# Mutating a minibinder against a HicB-like antitoxin domain

The binder covered a surface made of a β-sheet, a neighboring helix and the loops around them. Charged residues lay along both sheet and helix, with a leucine, a proline and a tryptophan among the nonpolar groups between them. The target was a HicB-like antitoxin domain-containing protein from unclassified Candidatus Melainabacteria, and the sequence used may be just one domain of it. All structures and binding effects described here were computed, not measured.

Target sequence: MKNNKKQKVEEYLDLPYSFIVTPEEDNNKIYYVCRIAELPGCLSHGKTPVEAQKNIKDAMYDWIESALVDGYEIPKPLTESEKRITLRIPGTLETKIKLQAKNENKSLNQFIVDKLRYA

Starting design, a helical minibinder of 69 residues: MSEKERMIEEIARGSVRHLRANEMFREAVAKPEDLRRVMRSEVEFYLGDSATEADVDALLRKIAEGLAQ

The two are predicted to dock like this:
């Protein structure tokens, strides 16, 4: 019989969490890091994006199991009405848009969304 | 506990579990400089502009403490 803890963890694994795969370089070798943005510390590595992505399920299981054992509230993924994306932008552009967002009394996220909506 | 300290603890917990469970990760960060590089990447990813080298130091300390248990 599957125990109650394993079934509860698997229910979280079925939720639409945001995973992010990025290439990283070490000594002229490319490797890949997969992260679950809503779950800090939940990451995996691989020599290919597929390998990193394959490894993330084990990391998610461990993270969620540990959180449940410790009684921590497990963050929920974003709702269907909002999607998470990751942008890599030049640092000078980041500084500019942060200032512009502040001048308009908007969060950085809202400022970016508005610019894309009305572009 | 501050929100930053909580985030660092969560990263540390996941990292300790990953180091114990996954030989590929252990090999990837076997050298201290490689572990620091990966952990700096984690701190910068989650803390953004507020990330400091002191945060990376704190994270590495918590990982070492976790592995000693």

In each round a script mutated the parent, meaning the best design up to that point. All mutations were in the binder, and target residues are labeled as such.

## Round 1: D49→N

D49 sat in a loop and made no lasting contact with the target. With D49→N, the predicted result was essentially no change in binding, and the parent was kept. Asparagine also stayed clear of the target, although R37 gained contact with target Y31. The lost charge was probably too remote to matter.

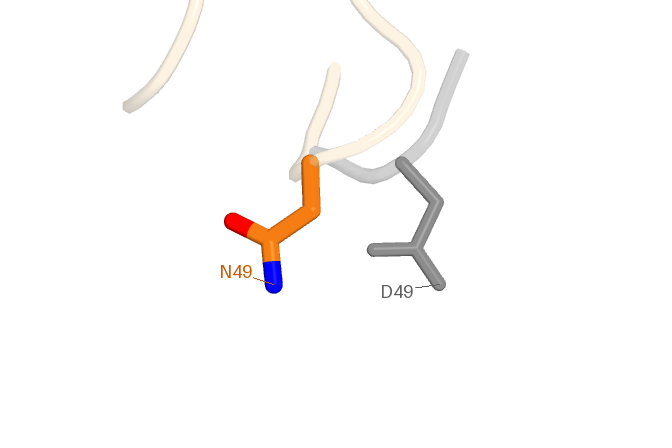
D49→N with the parent laid onto the new pose and no target residue near enough to draw; close-ups show old side chains in gray, new ones in orange and target residues in blue. Dashes in these pictures mark polar contacts in a single prediction; the discussion ignores those that don't recur across predictions.

## Round 2: I11→A, R13→N and F45→E

In helix 1, I11 rested on target P40, while R13 formed a salt bridge with target D70 and touched target Y72. F45, in helix 3, lay against target I20, R35 and A37. The expectation from modeling was that the combination weakened binding, and it was dropped. The variant could not be placed reliably on the target. Stripping away nonpolar surface and putting a carboxylate on a largely greasy patch were plausible causes, but no single mutation could be blamed.

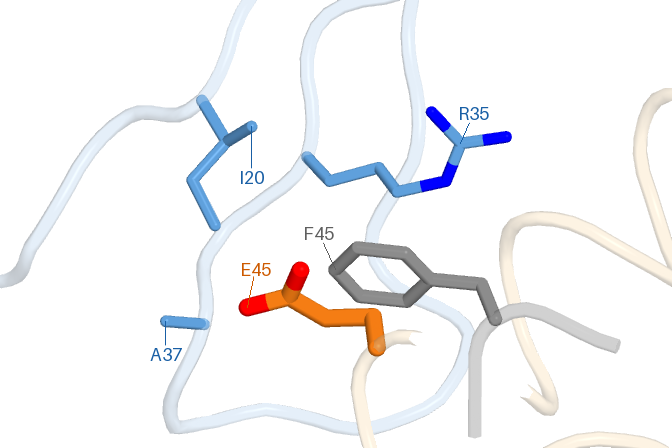
F45→E with target I20, R35 and A37.

## Round 3: E10→D

E10, in helix 1, only grazed target P40, G41, W63 and Y72. The predicted binding verdict on E10→D was steady, so the parent stayed. Aspartate settled against target P40 and W63, but shortening the side chain while keeping its charge apparently made little difference.

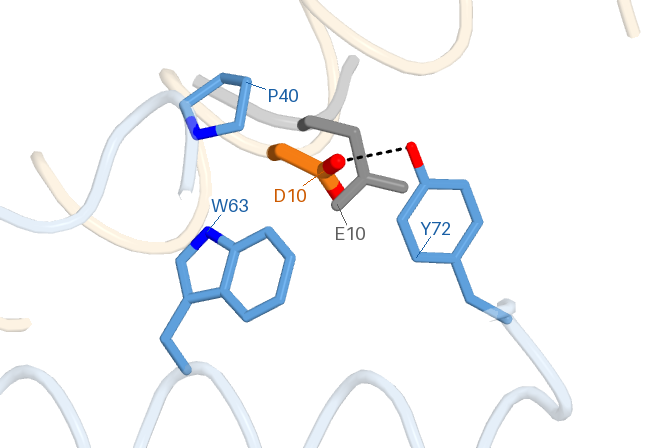
E10→D with target P40, W63 and Y72.

## Round 4: M24→K

M24, in helix 2, brushed target H45, G46, E51 and N55. Once the binder took on M24→K, the computed result was an improvement in binding, and the variant became the parent. Lysine hydrogen-bonded to target N55. A long, positively charged donor probably suited this polar, acidic edge better than methionine did.

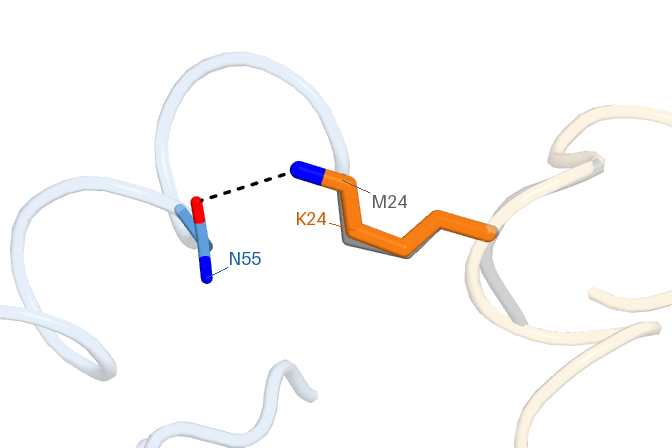
M24→K with target N55, the parent laid onto the new pose.

## Round 5: L47→E

L47, in helix 3, had no regular partner on the target. L47→E was expected to weaken binding and was discarded. Glutamate did not reach the target either, yet contacts shifted elsewhere. E10 gained target P40, but G14 and R17 lost target W63, and Y46 lost its hydrogen bond to the backbone of target I36. The leucine may have supported the binder's own fold, holding the binding helices in position.

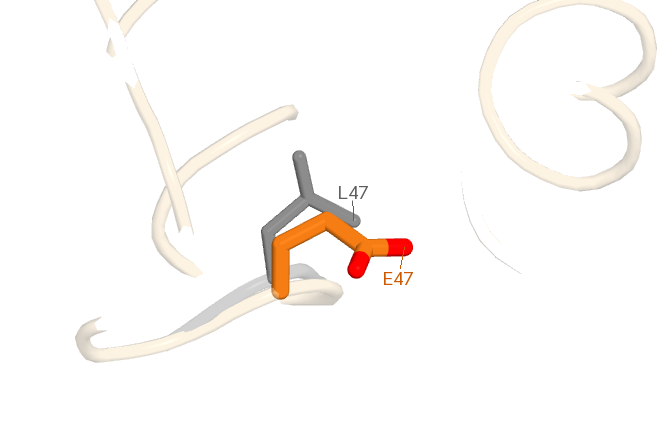
L47→E, with no target residue near enough to draw.

## Round 6: R37→Q

R37, in helix 3, leaned on target D26, formed a salt bridge with it and hydrogen-bonded to target Y31. For R37→Q, predicted binding worsened, and the parent was retained. No dependable bound arrangement emerged. Glutamine may have offered neither the charge to pair with the aspartate nor enough nonpolar surface to compensate.

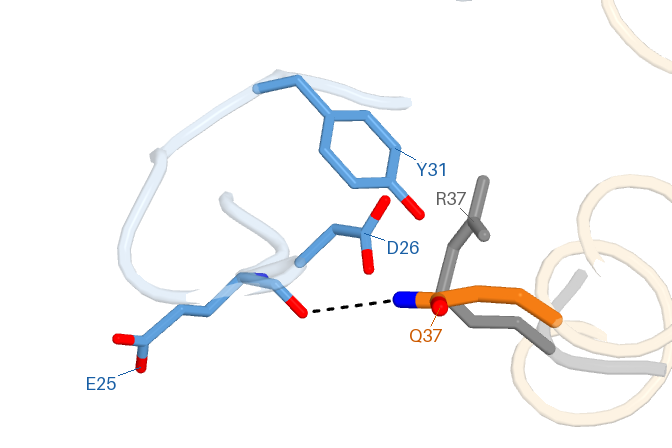
R37→Q with target E25, D26 and Y31.

## Round 7: R13→Q

In this parent, R13 of helix 1 lay against target Y72. Giving the binder R13→Q produced no clear change in predicted binding, and it was not adopted. Glutamine only skimmed the tyrosine, which suggested that this contact contributed little.

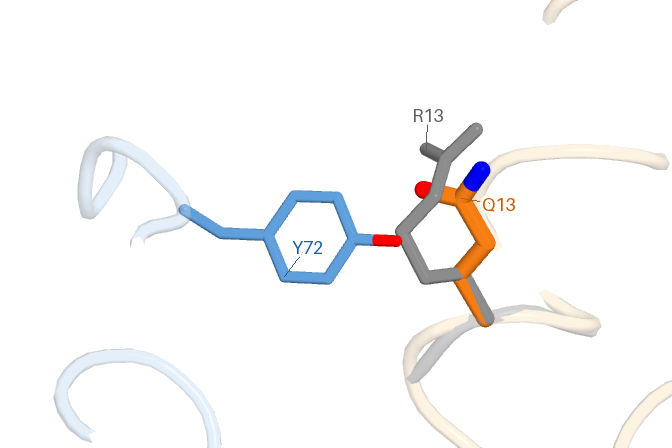
R13→Q with target Y72.

## Round 8: H18→L

H18, in helix 1, touched target L43 and hydrogen-bonded to the backbone of target G41. The calculations indicated that H18→L greatly strengthened binding, and it was carried forward. Leucine nestled against target A59. E10 gained target P40 and R17 formed a salt bridge with target D70, while the G14 backbone lost its hydrogen bond to target W63. The pocket was largely nonpolar, so burying leucine there was probably worth more than the histidine's hydrogen bond.

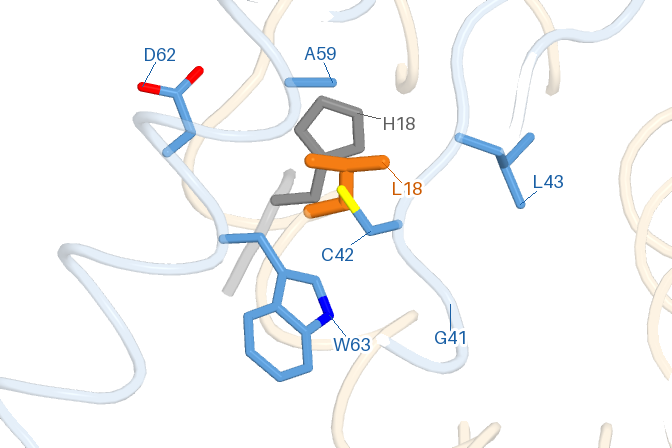
H18→L with target G41, C42, L43, A59, D62 and W63.

## Round 9: I11→A

I11, in helix 1, now made only glancing contact with target P40 and G41. The computed verdict on I11→A was much worse binding, and the parent stood. Alanine brushed the same residues, but helix 3 changed its grip. E42 lost its hydrogen bond to the backbone of target G41, F45 lost target A37, and Y46 switched a hydrogen bond from the backbone of target A37 to that of target G41. Isoleucine probably acted as a spacer that positioned these neighbors.

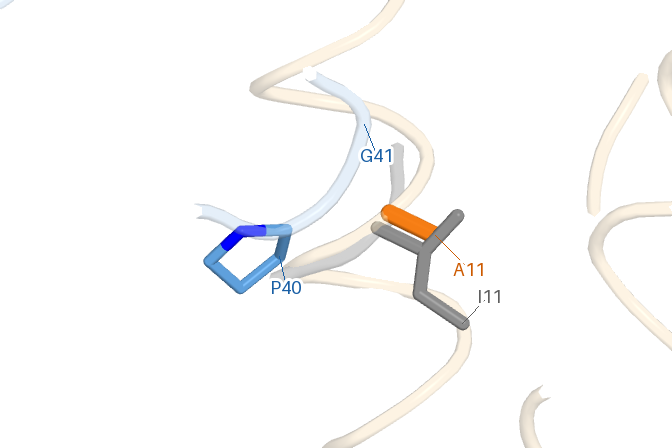
I11→A with target P40 and G41.

## Round 10: N22→F

N22, in the loop after helix 1, sat against target D62 and hydrogen-bonded to it. With N22→F, the modeled result was a large loss of binding, so the mutation was rejected. Phenylalanine spread over target D58, A59 and D62, and L18 gained target W63, while R37 lost some contact with target Y31. The ring likely covered acidic groups without replacing their hydrogen bonds, a cost that extra contact could not repay.

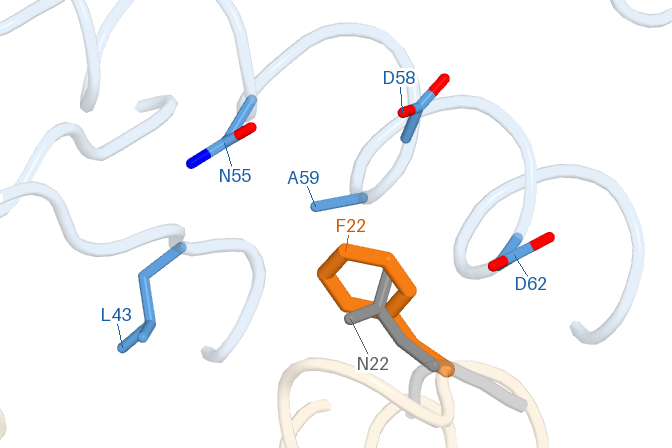
N22→F with target L43, N55, D58, A59 and D62.

## Round 11: K24→R

K24, in helix 2, donated a hydrogen bond to target N55. K24→R was expected to leave binding about the same, and lysine stayed. Arginine lay along target N55 and formed a salt bridge with target D58, but R17 lost its bridge to target D70. Either long, basic side chain seemed to serve here.

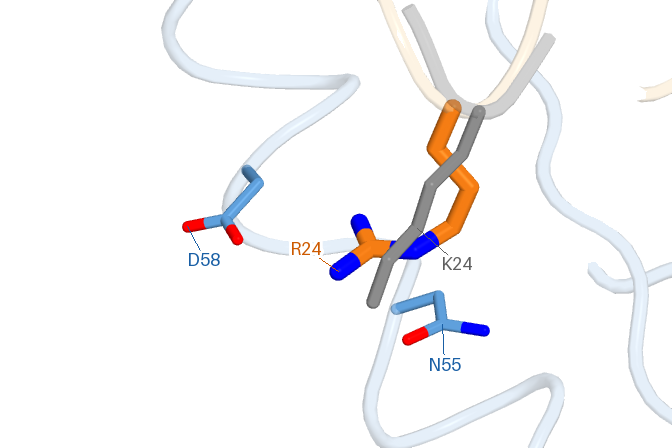
K24→R with target N55 and D58.

## Round 12: S2→T

S2, at the N terminus, did not engage the target. Predicted binding held steady with S2→T, and the parent was unchanged. Threonine was just as detached, as might be expected of a conservative swap far from the interface. Elsewhere L18 gained target C42, R17 lost target Y72 and Y46 lost some contact with target A37, with no evident net effect.

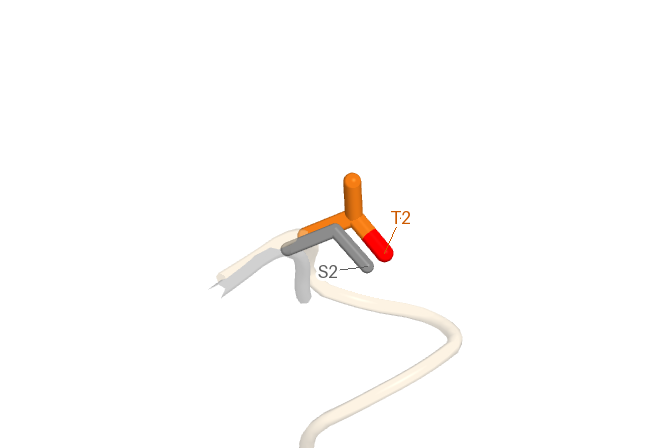
S2→T, with no target residue near enough to draw.

## Round 13: S41→N

S41, in helix 3, hydrogen-bonded to target E24 and R35. With S41→N in place, the computed result was little change in binding, and serine was kept. Asparagine bonded to target E24 and rested against it, but no longer bonded to target R35. R17 and L18 gained contacts, while V38 and E42 lost some. A small polar side chain that still satisfied the glutamate appeared sufficient.

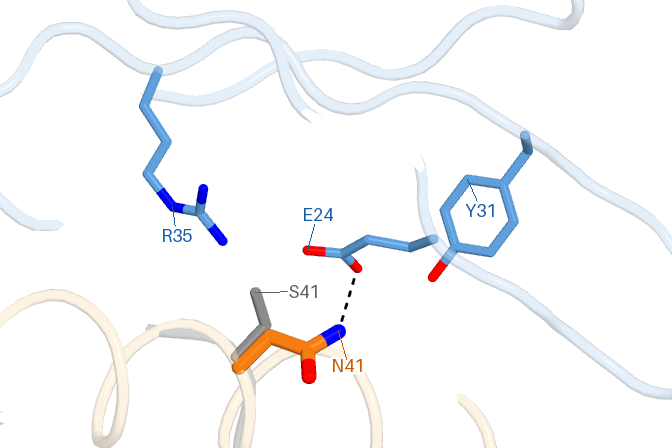
S41→N with target E24, Y31 and R35.

## Round 14: I11→Y

I11 of helix 1 still only skirted target P40 and G41. The prediction was that I11→Y weakened binding, and it was set aside. Tyrosine pressed more firmly on both residues, and E42 gained contact with target R35. However, R13 lost target Y72, V38 lost target L43, and E42 lost its bond to the backbone of target G41. That bond had also disappeared with alanine, suggesting that a side chain either too small or too large disturbed the fit.

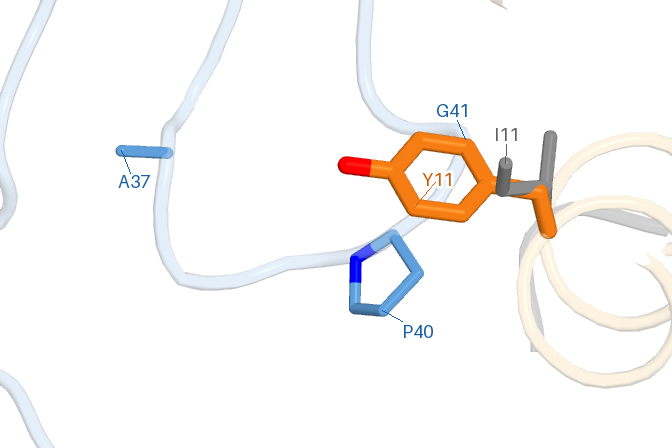
I11→Y with target A37, P40 and G41.

## Round 15: E10→A, R37→L and D49→P

E10, in helix 1, touched target P40 and hydrogen-bonded to target Y72. R37, in helix 3, lay across target D26 and Y31, with a salt bridge to the first and a hydrogen bond to the second. The loop residue D49 remained away from the target. The predicted verdict on the combination was improved binding, and all three mutations entered the parent.

A10 kept the contact with target P40, L37 still covered target D26 and Y31, and P49 stayed off the interface. G14 regained its backbone bond to target W63, R17 bonded to target S66 while leaving target Y72, and S41 drew against target E24. Leucine may have supplied nonpolar contact that glutamine could not, and proline may have stiffened the loop, but the gain could not be assigned to any one mutation.

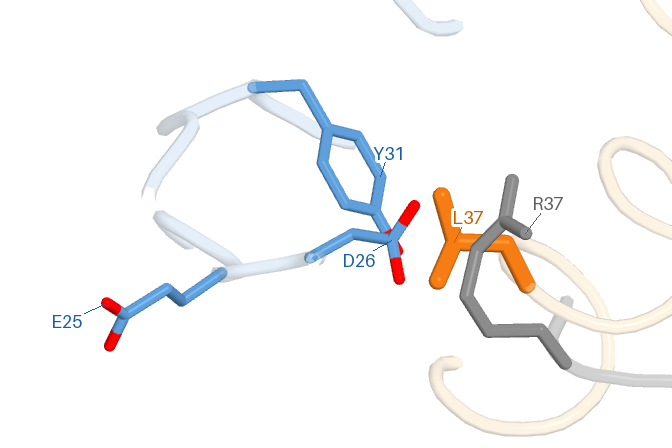
R37→L with target E25, D26 and Y31.

## Round 16: S2→T

S2 lay off the interface in the new parent too. Adding S2→T to this background brought no appreciable change in predicted binding, and it was not retained. Threonine again found no partner, consistent with a terminus that played little part.

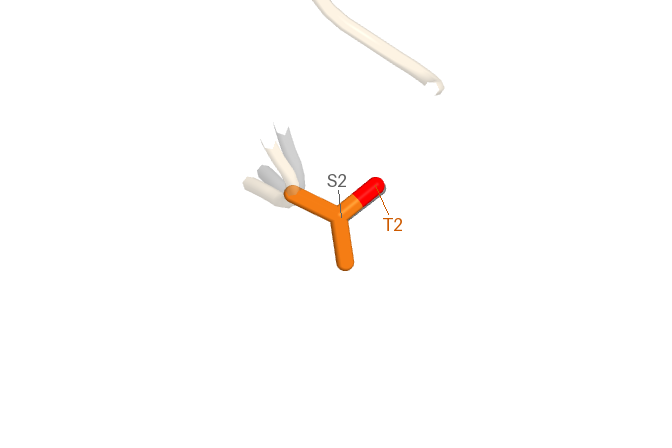
S2→T with the parent laid onto the new pose and no target residue near enough to draw.

## Round 17: G14→V

G14, in helix 1, hydrogen-bonded through its backbone to target W63. Modeling indicated that G14→V severely weakened binding, and glycine was kept. The variant had no trustworthy position on the target. Glycine probably let the helix approach closely, leaving no room for a branched side chain.

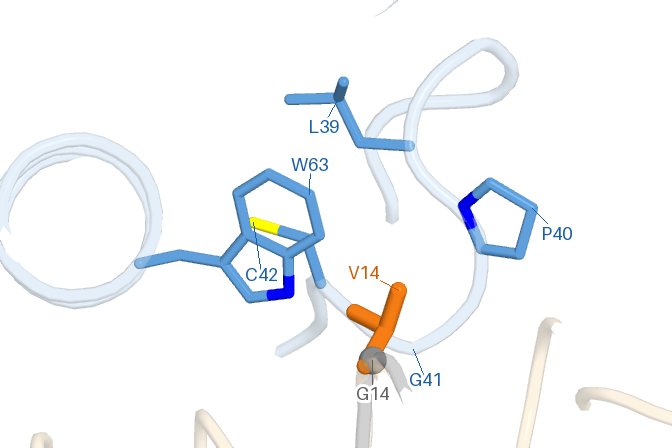
G14→V laid onto the parent's pose, with target L39, P40, G41, C42 and W63.

## Round 18: S41→L

S41, in helix 3, rested on target E24 and hydrogen-bonded to target E24 and R35, reaching the arginine through its backbone as well. The computed verdict on S41→L was much worse binding, so the parent stayed. Leucine touched target E24 but made none of those bonds. R17 exchanged target W63 and S66 for target Y72, and L37 lost target Y31. Unlike asparagine, leucine probably crowded the charged pair while offering it no polar partner.

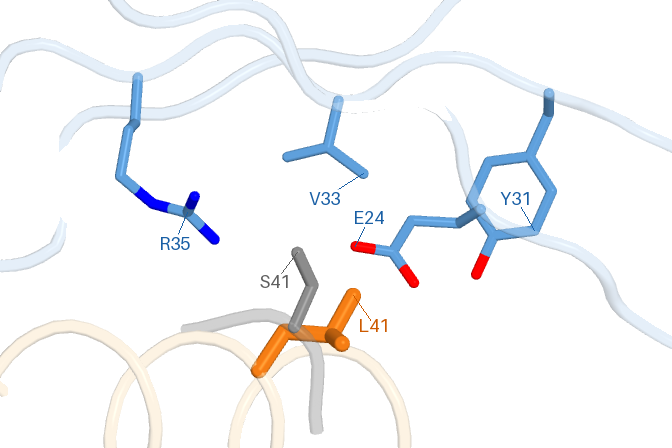
S41→L with target E24, Y31, V33 and R35.

## The final design

The best design came from round 15 and carried E10→A, H18→L, M24→K, R37→L and D49→P. Its interface was modeled with confidence, and its predicted binding was far better than that of the starting design.

Final sequence: MSEKERMIEAIARGSVRLLRANEKFREAVAKPEDLRLVMRSEVEFYLGPSATEADVDALLRKIAEGLAQ

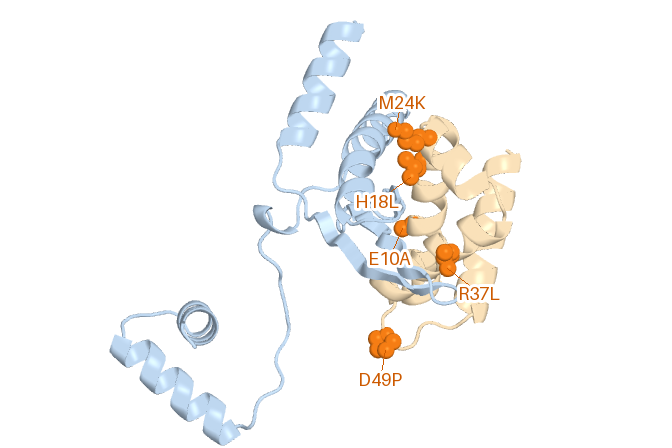
The final complex, with the target in pale blue, the binder in pale orange and side chains that differ from the start as orange spheres.

## What the target wanted from a binder

The predictions favored a nonpolar, closely fitted center. That meant leucine at binder position 18 against target L43 and A59, glycine at 14 beside target W63, and isoleucine at 11 near target P40. In the final model, F25 and V38 also covered target L43, F45 lay on target I20, R35 and A37, and Y46 bonded to the backbone of target I36 and A37, although none of these was mutated alone.

Around that center, the predictions favored polar partners for the target's charges: asparagine at 22 for target D62, and serine or asparagine at 41 for target E24. R17 and E42, both untested, formed salt bridges with target D70 and R35. Lysine or arginine was preferred at 24, though K24 was not among the final model's contacts. Position 37 accepted arginine or, alongside other mutations, leucine, while positions 2, 10, 13 and 49 tolerated the substitutions tried singly.

The changes to avoid, by these predictions, were large nonpolar side chains at 22 and 41, added bulk at 14, a much smaller or larger residue at 11, glutamine at 37, and an acidic residue in place of L47, which appeared to matter without touching the target.